The target was a Crp/Fnr family transcriptional regulator from Pedobacter.

Target sequence: MEKNTDLGDFLAGHSGVFFLINGLIRKYSMFENKEITLGFVFEKDLFGSDIINECYFEHNRIGLQTLEKTTVIFVPYVMLEKLKTQCKESIVLFDKIIRRKLSDLNYQSAISRIPNATSRYNMFCKSVPYPDRIQGKFLASYLAMREETLSRIRHHSSIV

Starting minibinder sequence: GVYLYLAETPGGGDTTVIVVGPPPPPPPNVKRLDDEQVEAVRDLLVDVFKTFVDDDDDDALVEAVARAILRLAAQ

Predicted complex (target, then binder):
């Protein structure tokens, strides 16, 4: 039985959308008994908890770990389904959200293909609002580099 | 209704969860928010939704959706 601190465990048996008001959330999974970081969520963003029911690697669920003191608003999918029938504006809004999320995911996928580690780091930092809030071990995992490599890159970037 | 939960995360910090609609089985001491606090929740939903739309005429779209979510939660 896998234990973690994610928001899905708090709301076990229910799925929906989390709206991140304050805080920082890391998405992760296990691969070959090691954590790998899949992404980060910053304030004024939202994400679906349905991710926690997916298994990318064997039977390991996706984890949603809070990295800071966090406030979220949770709206169950059953409510969002009712919303679609009772508020036609929601269909338009959800389409915009989904298209934006797909575009963002494709962009992160492209960044992950950059061979040069310094370039990969620099492009990532331009793609998110608060890159300096991310602990080095989690960012190194996300960018597929060793923590020592990331530390050297960050130190050089701070020195003009 | 709209309800306030406090949750601890073993991984790093305290988490406050505001649940819109019928909650899952909660920890004890769930607090139901009053009308003013629910209005604040609506404003927070609007702030998040606005990040996904253009600045022009989409404010009405965002406001309509946020209002409808909270209307459904009240049922």
């Amino acid at each position: 039985m896998e234990k973690n601190t994610d928001l899905g465990d708090f709301l076990a048996g229910h799925s929906g959308v989390f709206f991140l008001i304050n805080g920082l959330i890391r998405k992760y999974s296990m691969f070959e008994n090691k954590e790998i970081t899949l992404g980060f969520v910053f304030e004024k963003d939202l994400f679906g908890s349905d991710i926690i029911n997916e298994c990318y690697f064997e039977h390991n669920r996706i984890g949603l770990q809070t990295l800071e003191k966090t406030t979220v608003i949770f709206v169950p999918y059953v409510m969002l389904e009712k919303l679609k029938t009772q508020c036609k504006e929601s269909i338009v809004l959800f389409d915009k959200i989904i298209r934006r999320k797909l575009s963002d995911l494709n962009y992160q996928s492209a960044i992950s293909r950059i061979p040069n580690a310094t370039s990969r780091y620099n492009m990532f930092c331009k793609s998110v609002p608060y890159p300096d809030r991310i602990q080095g071990k989690f960012l190194a995992s996300y960018l597929a580099m060793r923590e020592e490599t990331l530390s050297r890159i960050r130190h050089h970037s701070s020195i003009v | 209704g709209v309800y306030l939960y406090l949750a601890e995360t073993p991984g790093g910090g305290d988490t406050t969860v505001i649940v819109v609609g019928p909650p899952p089985p909660p920890p004890p001491n769930v607090k139901r928010l009053d009308d003013e606090q629910v209005e604040a929740v609506r404003d927070l939903l609007v702030d998040v939704f606005k990040t996904f739309v253009d600045d022009d005429d989409d404010d009405a779209l965002v406001e309509a959706v946020a209002r409808a979510i909270l209307r459904l939660a009240a049922q």

All structures and outcomes described here were predicted by computation, and none was measured in an experiment.

The first design made the mutation T16D in the binder's second strand, where T16 formed backbone hydrogen bonds with target T70 and V72 and rested against T71. Predicted binding was essentially unchanged, so the starting sequence remained the template, the best design so far. The aspartate kept the same contacts, probably because pairing between backbones asks little of this side chain.

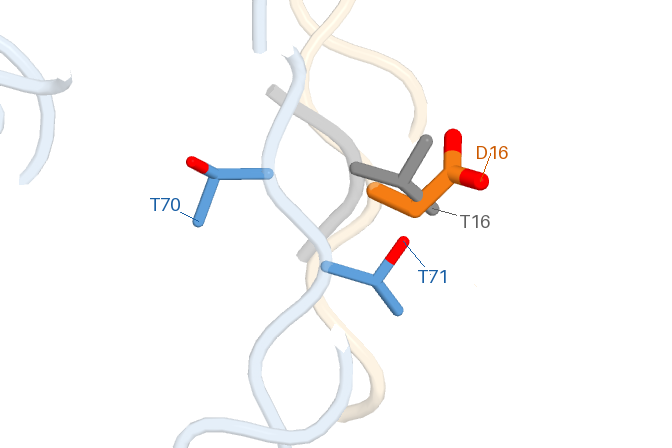
T16D beside target T70 and T71, with the old side chain in gray, the new one in orange and target residues in blue. Only one of the repeated predictions is pictured each time, with dashes for its possible hydrogen bonds; a bond that most other predictions lack is treated as absent in the text.

D14E and V62A were tried together. Binder D14 paired with the backbone of target T70, while V62, in the second helix, only grazed target L93. The combination was predicted to be tolerated, and the template stayed as it was. E14 preserved the backbone hydrogen bond and A62 made no lasting contact, suggesting that neither original side chain had contributed much.

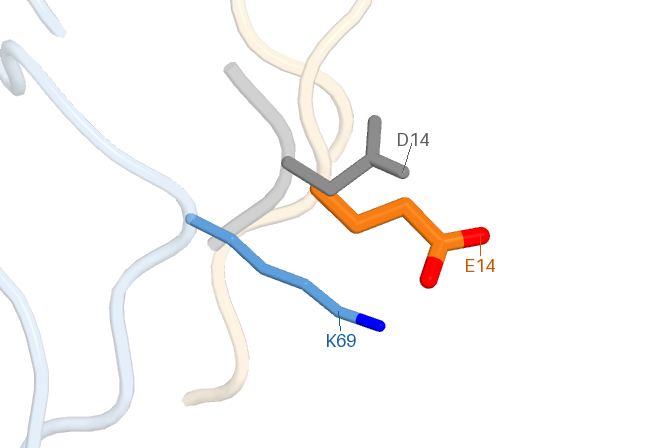
The binder mutation D14E, shown with target K69.

L45V shortened a leucine in the first helix that lay against target F19 and I73. The modelled interface neither improved nor deteriorated, and the mutation was not kept. Valine still reached both residues, so a smaller hydrophobic side chain appeared sufficient for this nonpolar patch.

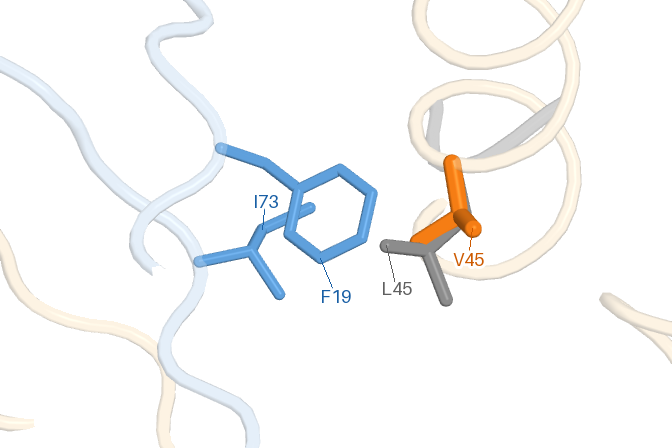
L45V with target F19 and I73.

The neighboring binder leucine, which touched target I21 and I73, was changed by L44F. This design scored about level with the template and did not replace it. The phenylalanine met the same isoleucines. There seemed to be room for an aromatic ring, but it found no new partner.

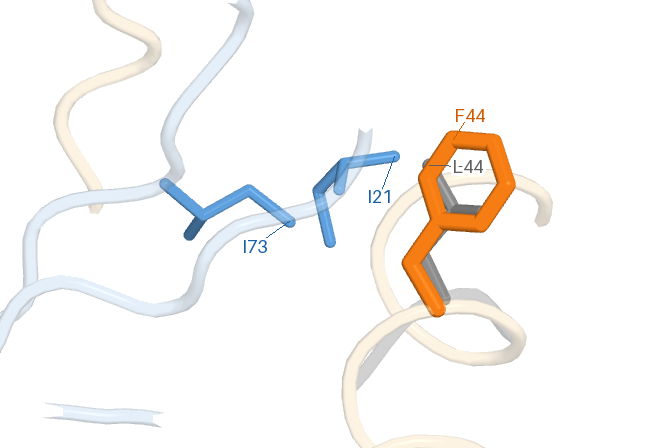
L44F alongside target I21 and I73.

D58K reversed a charge in the second helix, where D58 formed a salt bridge with target K96. The reversal was expected neither to help nor to hurt, and it was set aside. The new lysine lay against K96, bringing like charges close together. The salt bridge was perhaps worth little, as is common where water can screen charges.

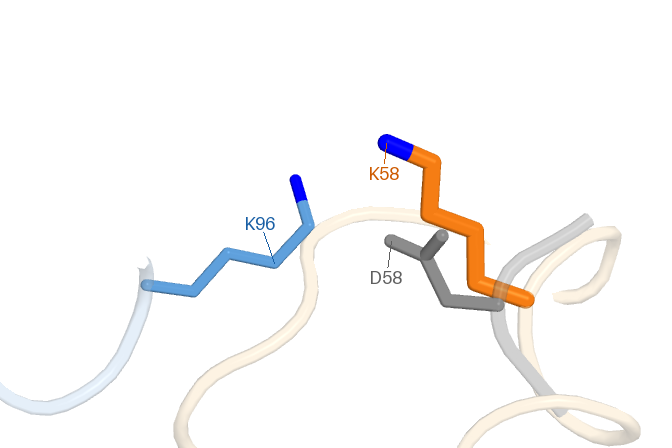
D58K next to target K96.

V48P placed a proline in the first helix, at a valine that contacted target F19, K44, D45 and L46. Predicted binding was reduced, and the valine was retained. P48 still touched F19 and K44 but no longer reached D45 or L46, and binder T51 stopped packing against target K44. Proline lacks the amide hydrogen needed for helical hydrogen bonding, so local distortion may have compounded the loss of packing.

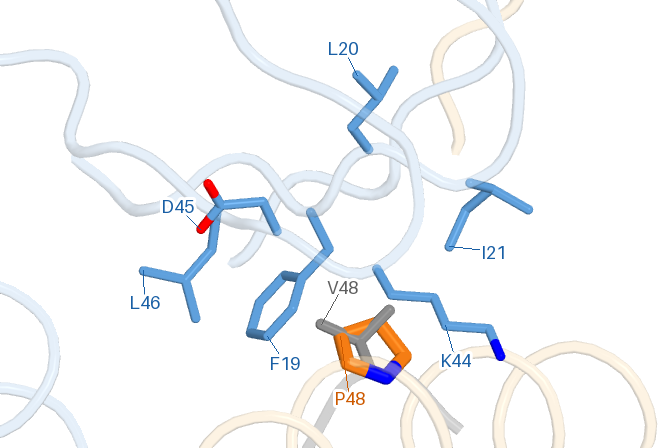
V48P among target F19, I21, K44, D45 and L46.

The next design combined T9G and T16S. Binder T9, in the first strand, brushed target T66, and T16 paired with target T70 and V72 while touching T71. The modelled interface held steady, and neither mutation was adopted. G9 had no stable contact, whereas S16 did everything the threonine had done. As with T16D, the backbone seemed to matter most at position 16.

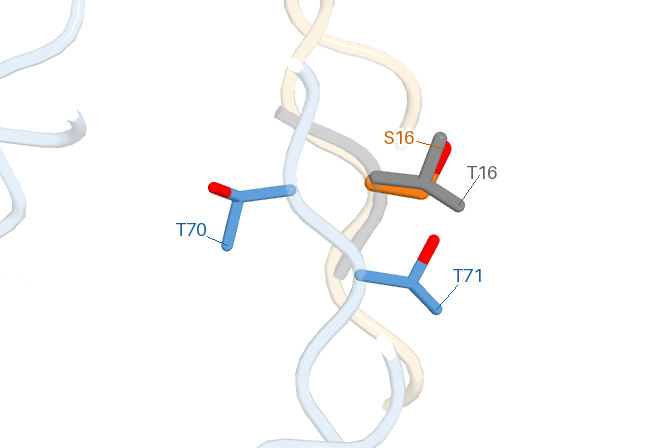
T16S with target T70 and T71.

L44R and F52M both altered the first helix. L44 had touched target I21 and I73, and F52 had lain against target D45, L46, I97, R100 and K101. Together they were predicted to be tolerated, without displacing the template. R44 kept only I21. M52 packed against D45, L46 and I97, and its backbone formed a hydrogen bond with R100. Binder V53 and D58 gained packing against target K96, which may have offset the losses.

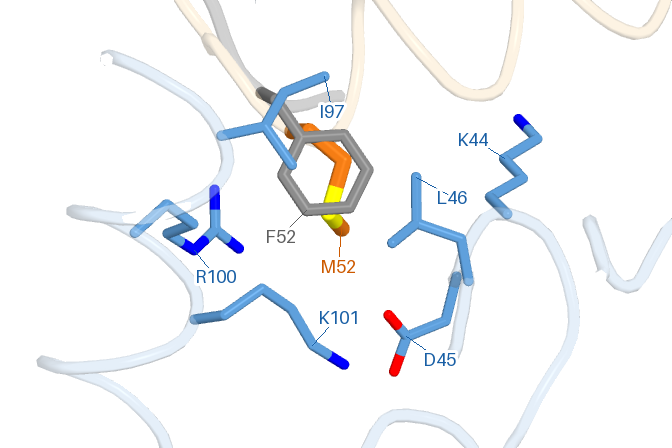
F52M amid target D45, L46, I97, R100 and K101.

G13D and D14E changed adjacent residues of the second strand. G13 had no persistent target contact, and D14 bonded to the backbone of target T70. Predicted binding stayed about the same, as did the template. D13 now touched target E68, and E14 added packing and a salt bridge with target K69. Placing an acid near E68 or removing a flexible glycine might have cancelled the benefit, or the new contacts might simply have been weak.

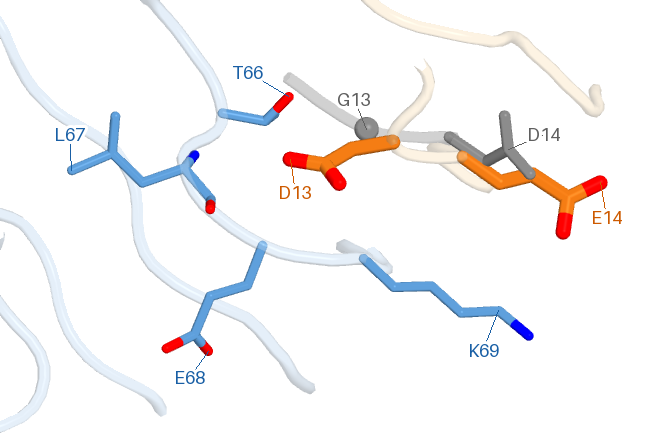
G13D and D14E near target T66, L67, E68 and K69.

V20W and D58W introduced tryptophans at separate sites. V20, in the second strand, paired with the backbone of target F74 and touched V75 and M79, while binder D58 formed the salt bridge with target K96. The design was inferior by the score and was discarded. W20 kept the valine's contacts, and W58 lay against target V92 and K96, but binder V48 and F49 both lost target L46. The added bulk may have shifted the binder's seating. Since D58K had been tolerated, the missing salt bridge alone was an unlikely cause, though neither tryptophan could be singled out.

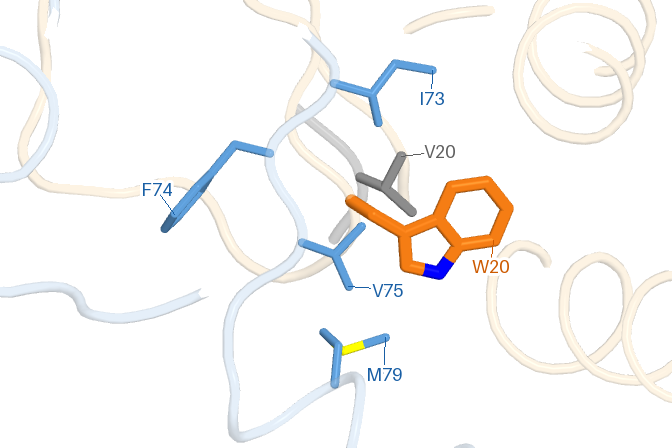
V20W with target I73, F74, V75 and M79.

A68R lengthened a residue of the second helix that touched target C87. The mutation was predicted to be neutral and was not carried forward. Arginine kept C87, reached target L83 and formed a hydrogen bond with the backbone of target Q86. The cost of ordering a long, flexible side chain may have balanced those gains.

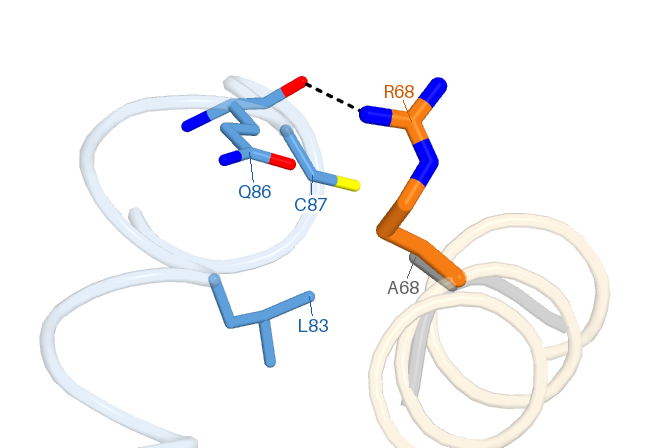
A68R beside target L83, Q86 and C87.

P24L was paired with L61R. P24 sat in a binder loop without a regular target partner, and L61, in the second helix, contacted target E89, V92, L93 and K96. The modelled interface improved, and this design became the template. L24 reached target L11 and H14. R61 retained packing against E89, V92 and L93 and added a salt bridge with E89, although it lay near the positive K96. Arginine plausibly suited this mixed surface by offering both a nonpolar stem and a charged tip, but the new loop packing could equally have supplied the gain.

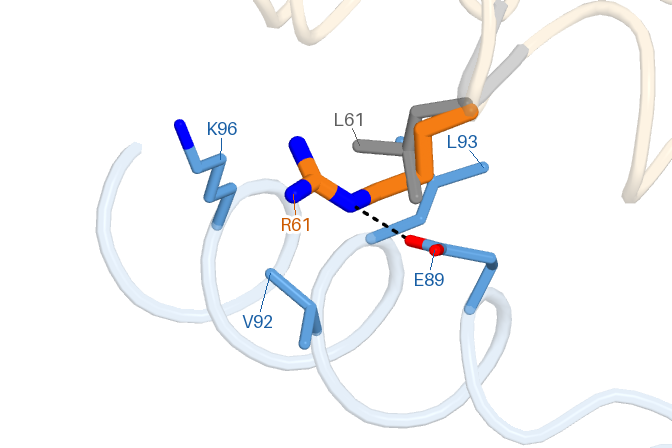
L61R among target E89, V92, L93 and K96.

On the new template, I69M replaced an isoleucine of the second helix that rested against target V75 and L83. Predicted binding was unchanged, so the isoleucine stayed. Methionine touched the same residues and appeared to be an adequate hydrophobic substitute, even though binder V20 lost contact with target M79.

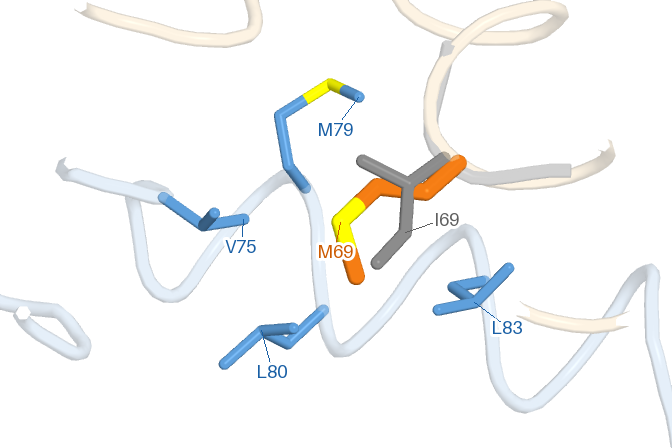
I69M with target V75, M79, L80 and L83.

P26G exchanged a loop proline that had no sustained contact with the target. The result was superior by the score, and P26G joined P24L and L61R in the template. Glycine made no sustained contact either. Elsewhere, binder P10 moved from target M1 to K3, and binder V20 lost target M79. These contacts did not explain the gain, although a more flexible loop may have let nearby residues settle more comfortably.

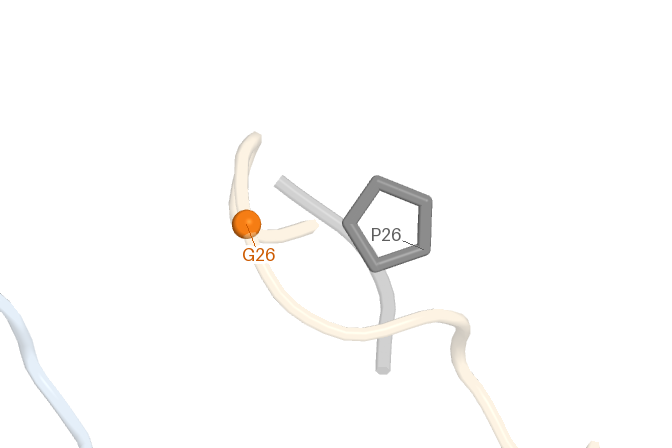
P26G with the old binder laid onto the new pose, and no target residue close enough to be drawn.

D14E returned in combination with F52H. D14 paired with target T70, and F52 contacted target D45, L46, I97, R100 and K101. The pair was expected to make little difference and was not adopted. E14 kept its backbone bond. H52 packed only against D45 and L46, but formed hydrogen bonds with D45 and the backbone of target K44. Binder T51 lost its hydrogen bonds, while binder D54 gained a salt bridge with target R100. The new polar interactions apparently made up for what was lost.

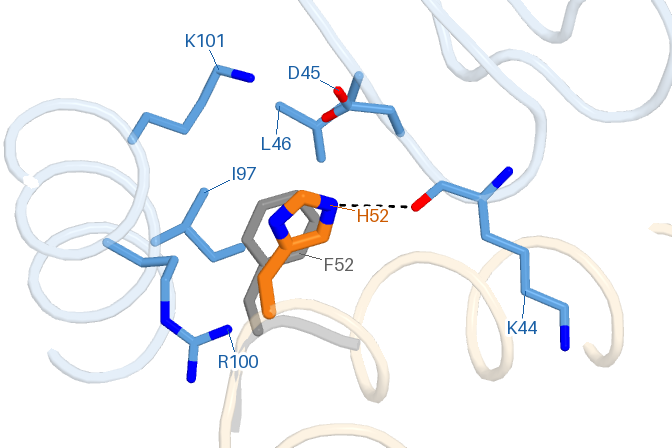
F52H amid target K44, D45, L46, I97, R100 and K101.

L44Q and F49M were combined in the first helix. L44 touched target I21 and I73, and F49 sat against target F19, L46, L93 and I97. The design scored on a par with the template, which was retained. Q44 held only I21, and M49 only F19 and I97. As with L44R, position 44 seemed not to need a hydrophobic residue, while methionine probably preserved enough nonpolar packing at position 49.

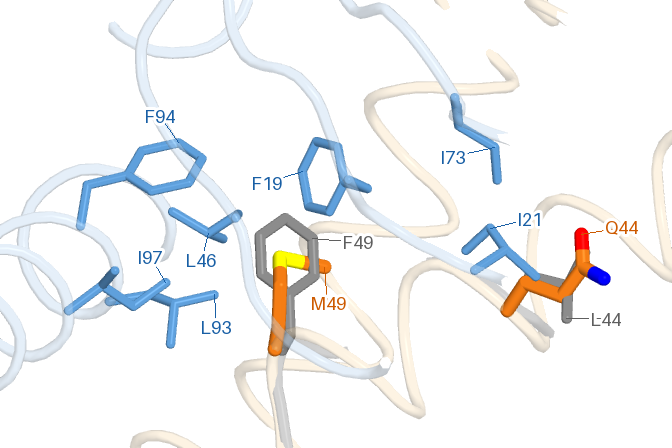
L44Q and F49M with target F19, I21, L46, I73, L93 and I97.

F49M was then tried with I69T. In the template, F49 contacted target F19, L46, L93 and I97, and I69 contacted target V75 and L83. These mutations were also predicted to be tolerated, and neither was kept. M49 again held F19 and I97, T69 only skimmed target V75, M79 and L83, and binder R61 lost its salt bridge with target E89. The contacts did not show why these losses cost so little.

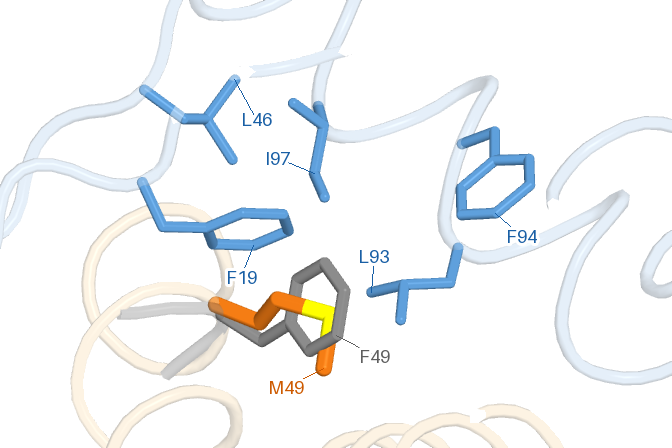
F49M beside target F19, L46, L93, F94 and I97.

D55R and A73N changed a loop aspartate that lightly touched target K96 and an alanine of the second helix that just reached target M79. The combination was predicted to be damaging and was rejected. R55 had no stable contact, and N73 remained at the edge of M79. Binder V53 and D58 lost their packing against target K96, and binder P27 lost target F10. A positive charge near K96 might have displaced the loop, or asparagine might have weakened the helix, but the mutations were not tested separately.

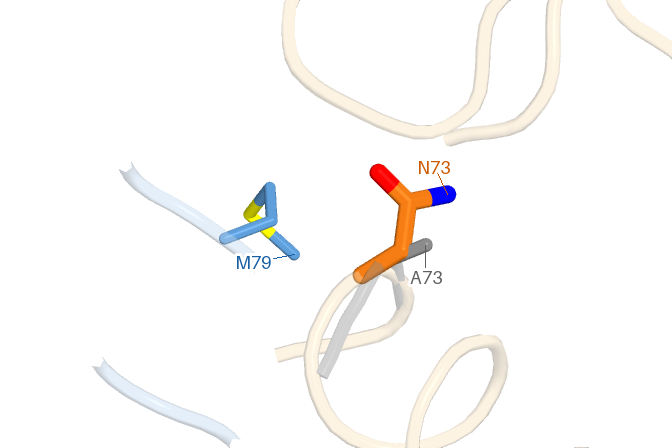
A73N next to target M79.

The best design overall carried P24L, P26G and L61R. It was far superior to the starting binder by the score, and its interface was predicted with confidence.

Final sequence: GVYLYLAETPGGGDTTVIVVGPPLPGPPNVKRLDDEQVEAVRDLLVDVFKTFVDDDDDDARVEAVARAILRLAAQ

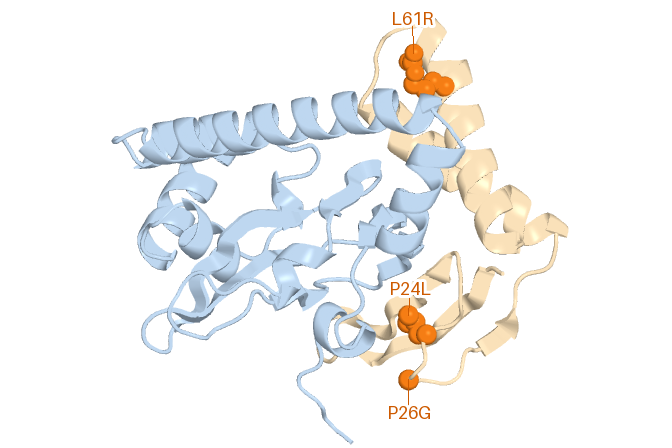
The whole final complex, with the target in pale blue, the binder in pale orange and the side chains that differ from the start as orange spheres.

The predictions favored a binder whose second strand paired with the target backbone from K69 to F74, through binder positions 12, 14, 16, 18 and 20. The polar replacements tried at 14 and 16 left that pairing intact. In the first helix, hydrophobic L45, V48 and F49 covered the target surface around F19, L46, I73 and I97, with valine acceptable at 45 and methionine at 49. Position 52 accepted phenylalanine, methionine or histidine, and position 44 took aromatic, polar or charged residues. In the second helix, V65, I69 and L72 supplied further packing near target L93, V75 and L83, although threonine was tolerated at 69.

The predicted gains came from leucine at binder position 24, near target H14, together with arginine at 61, beside target E89, and then from glycine at 26. Extra polar contacts from binder positions 14 and 68 brought no evident advantage. The models argued against proline at helical position 48, tryptophans at 20 and 58 together, and the combination of D55R with A73N.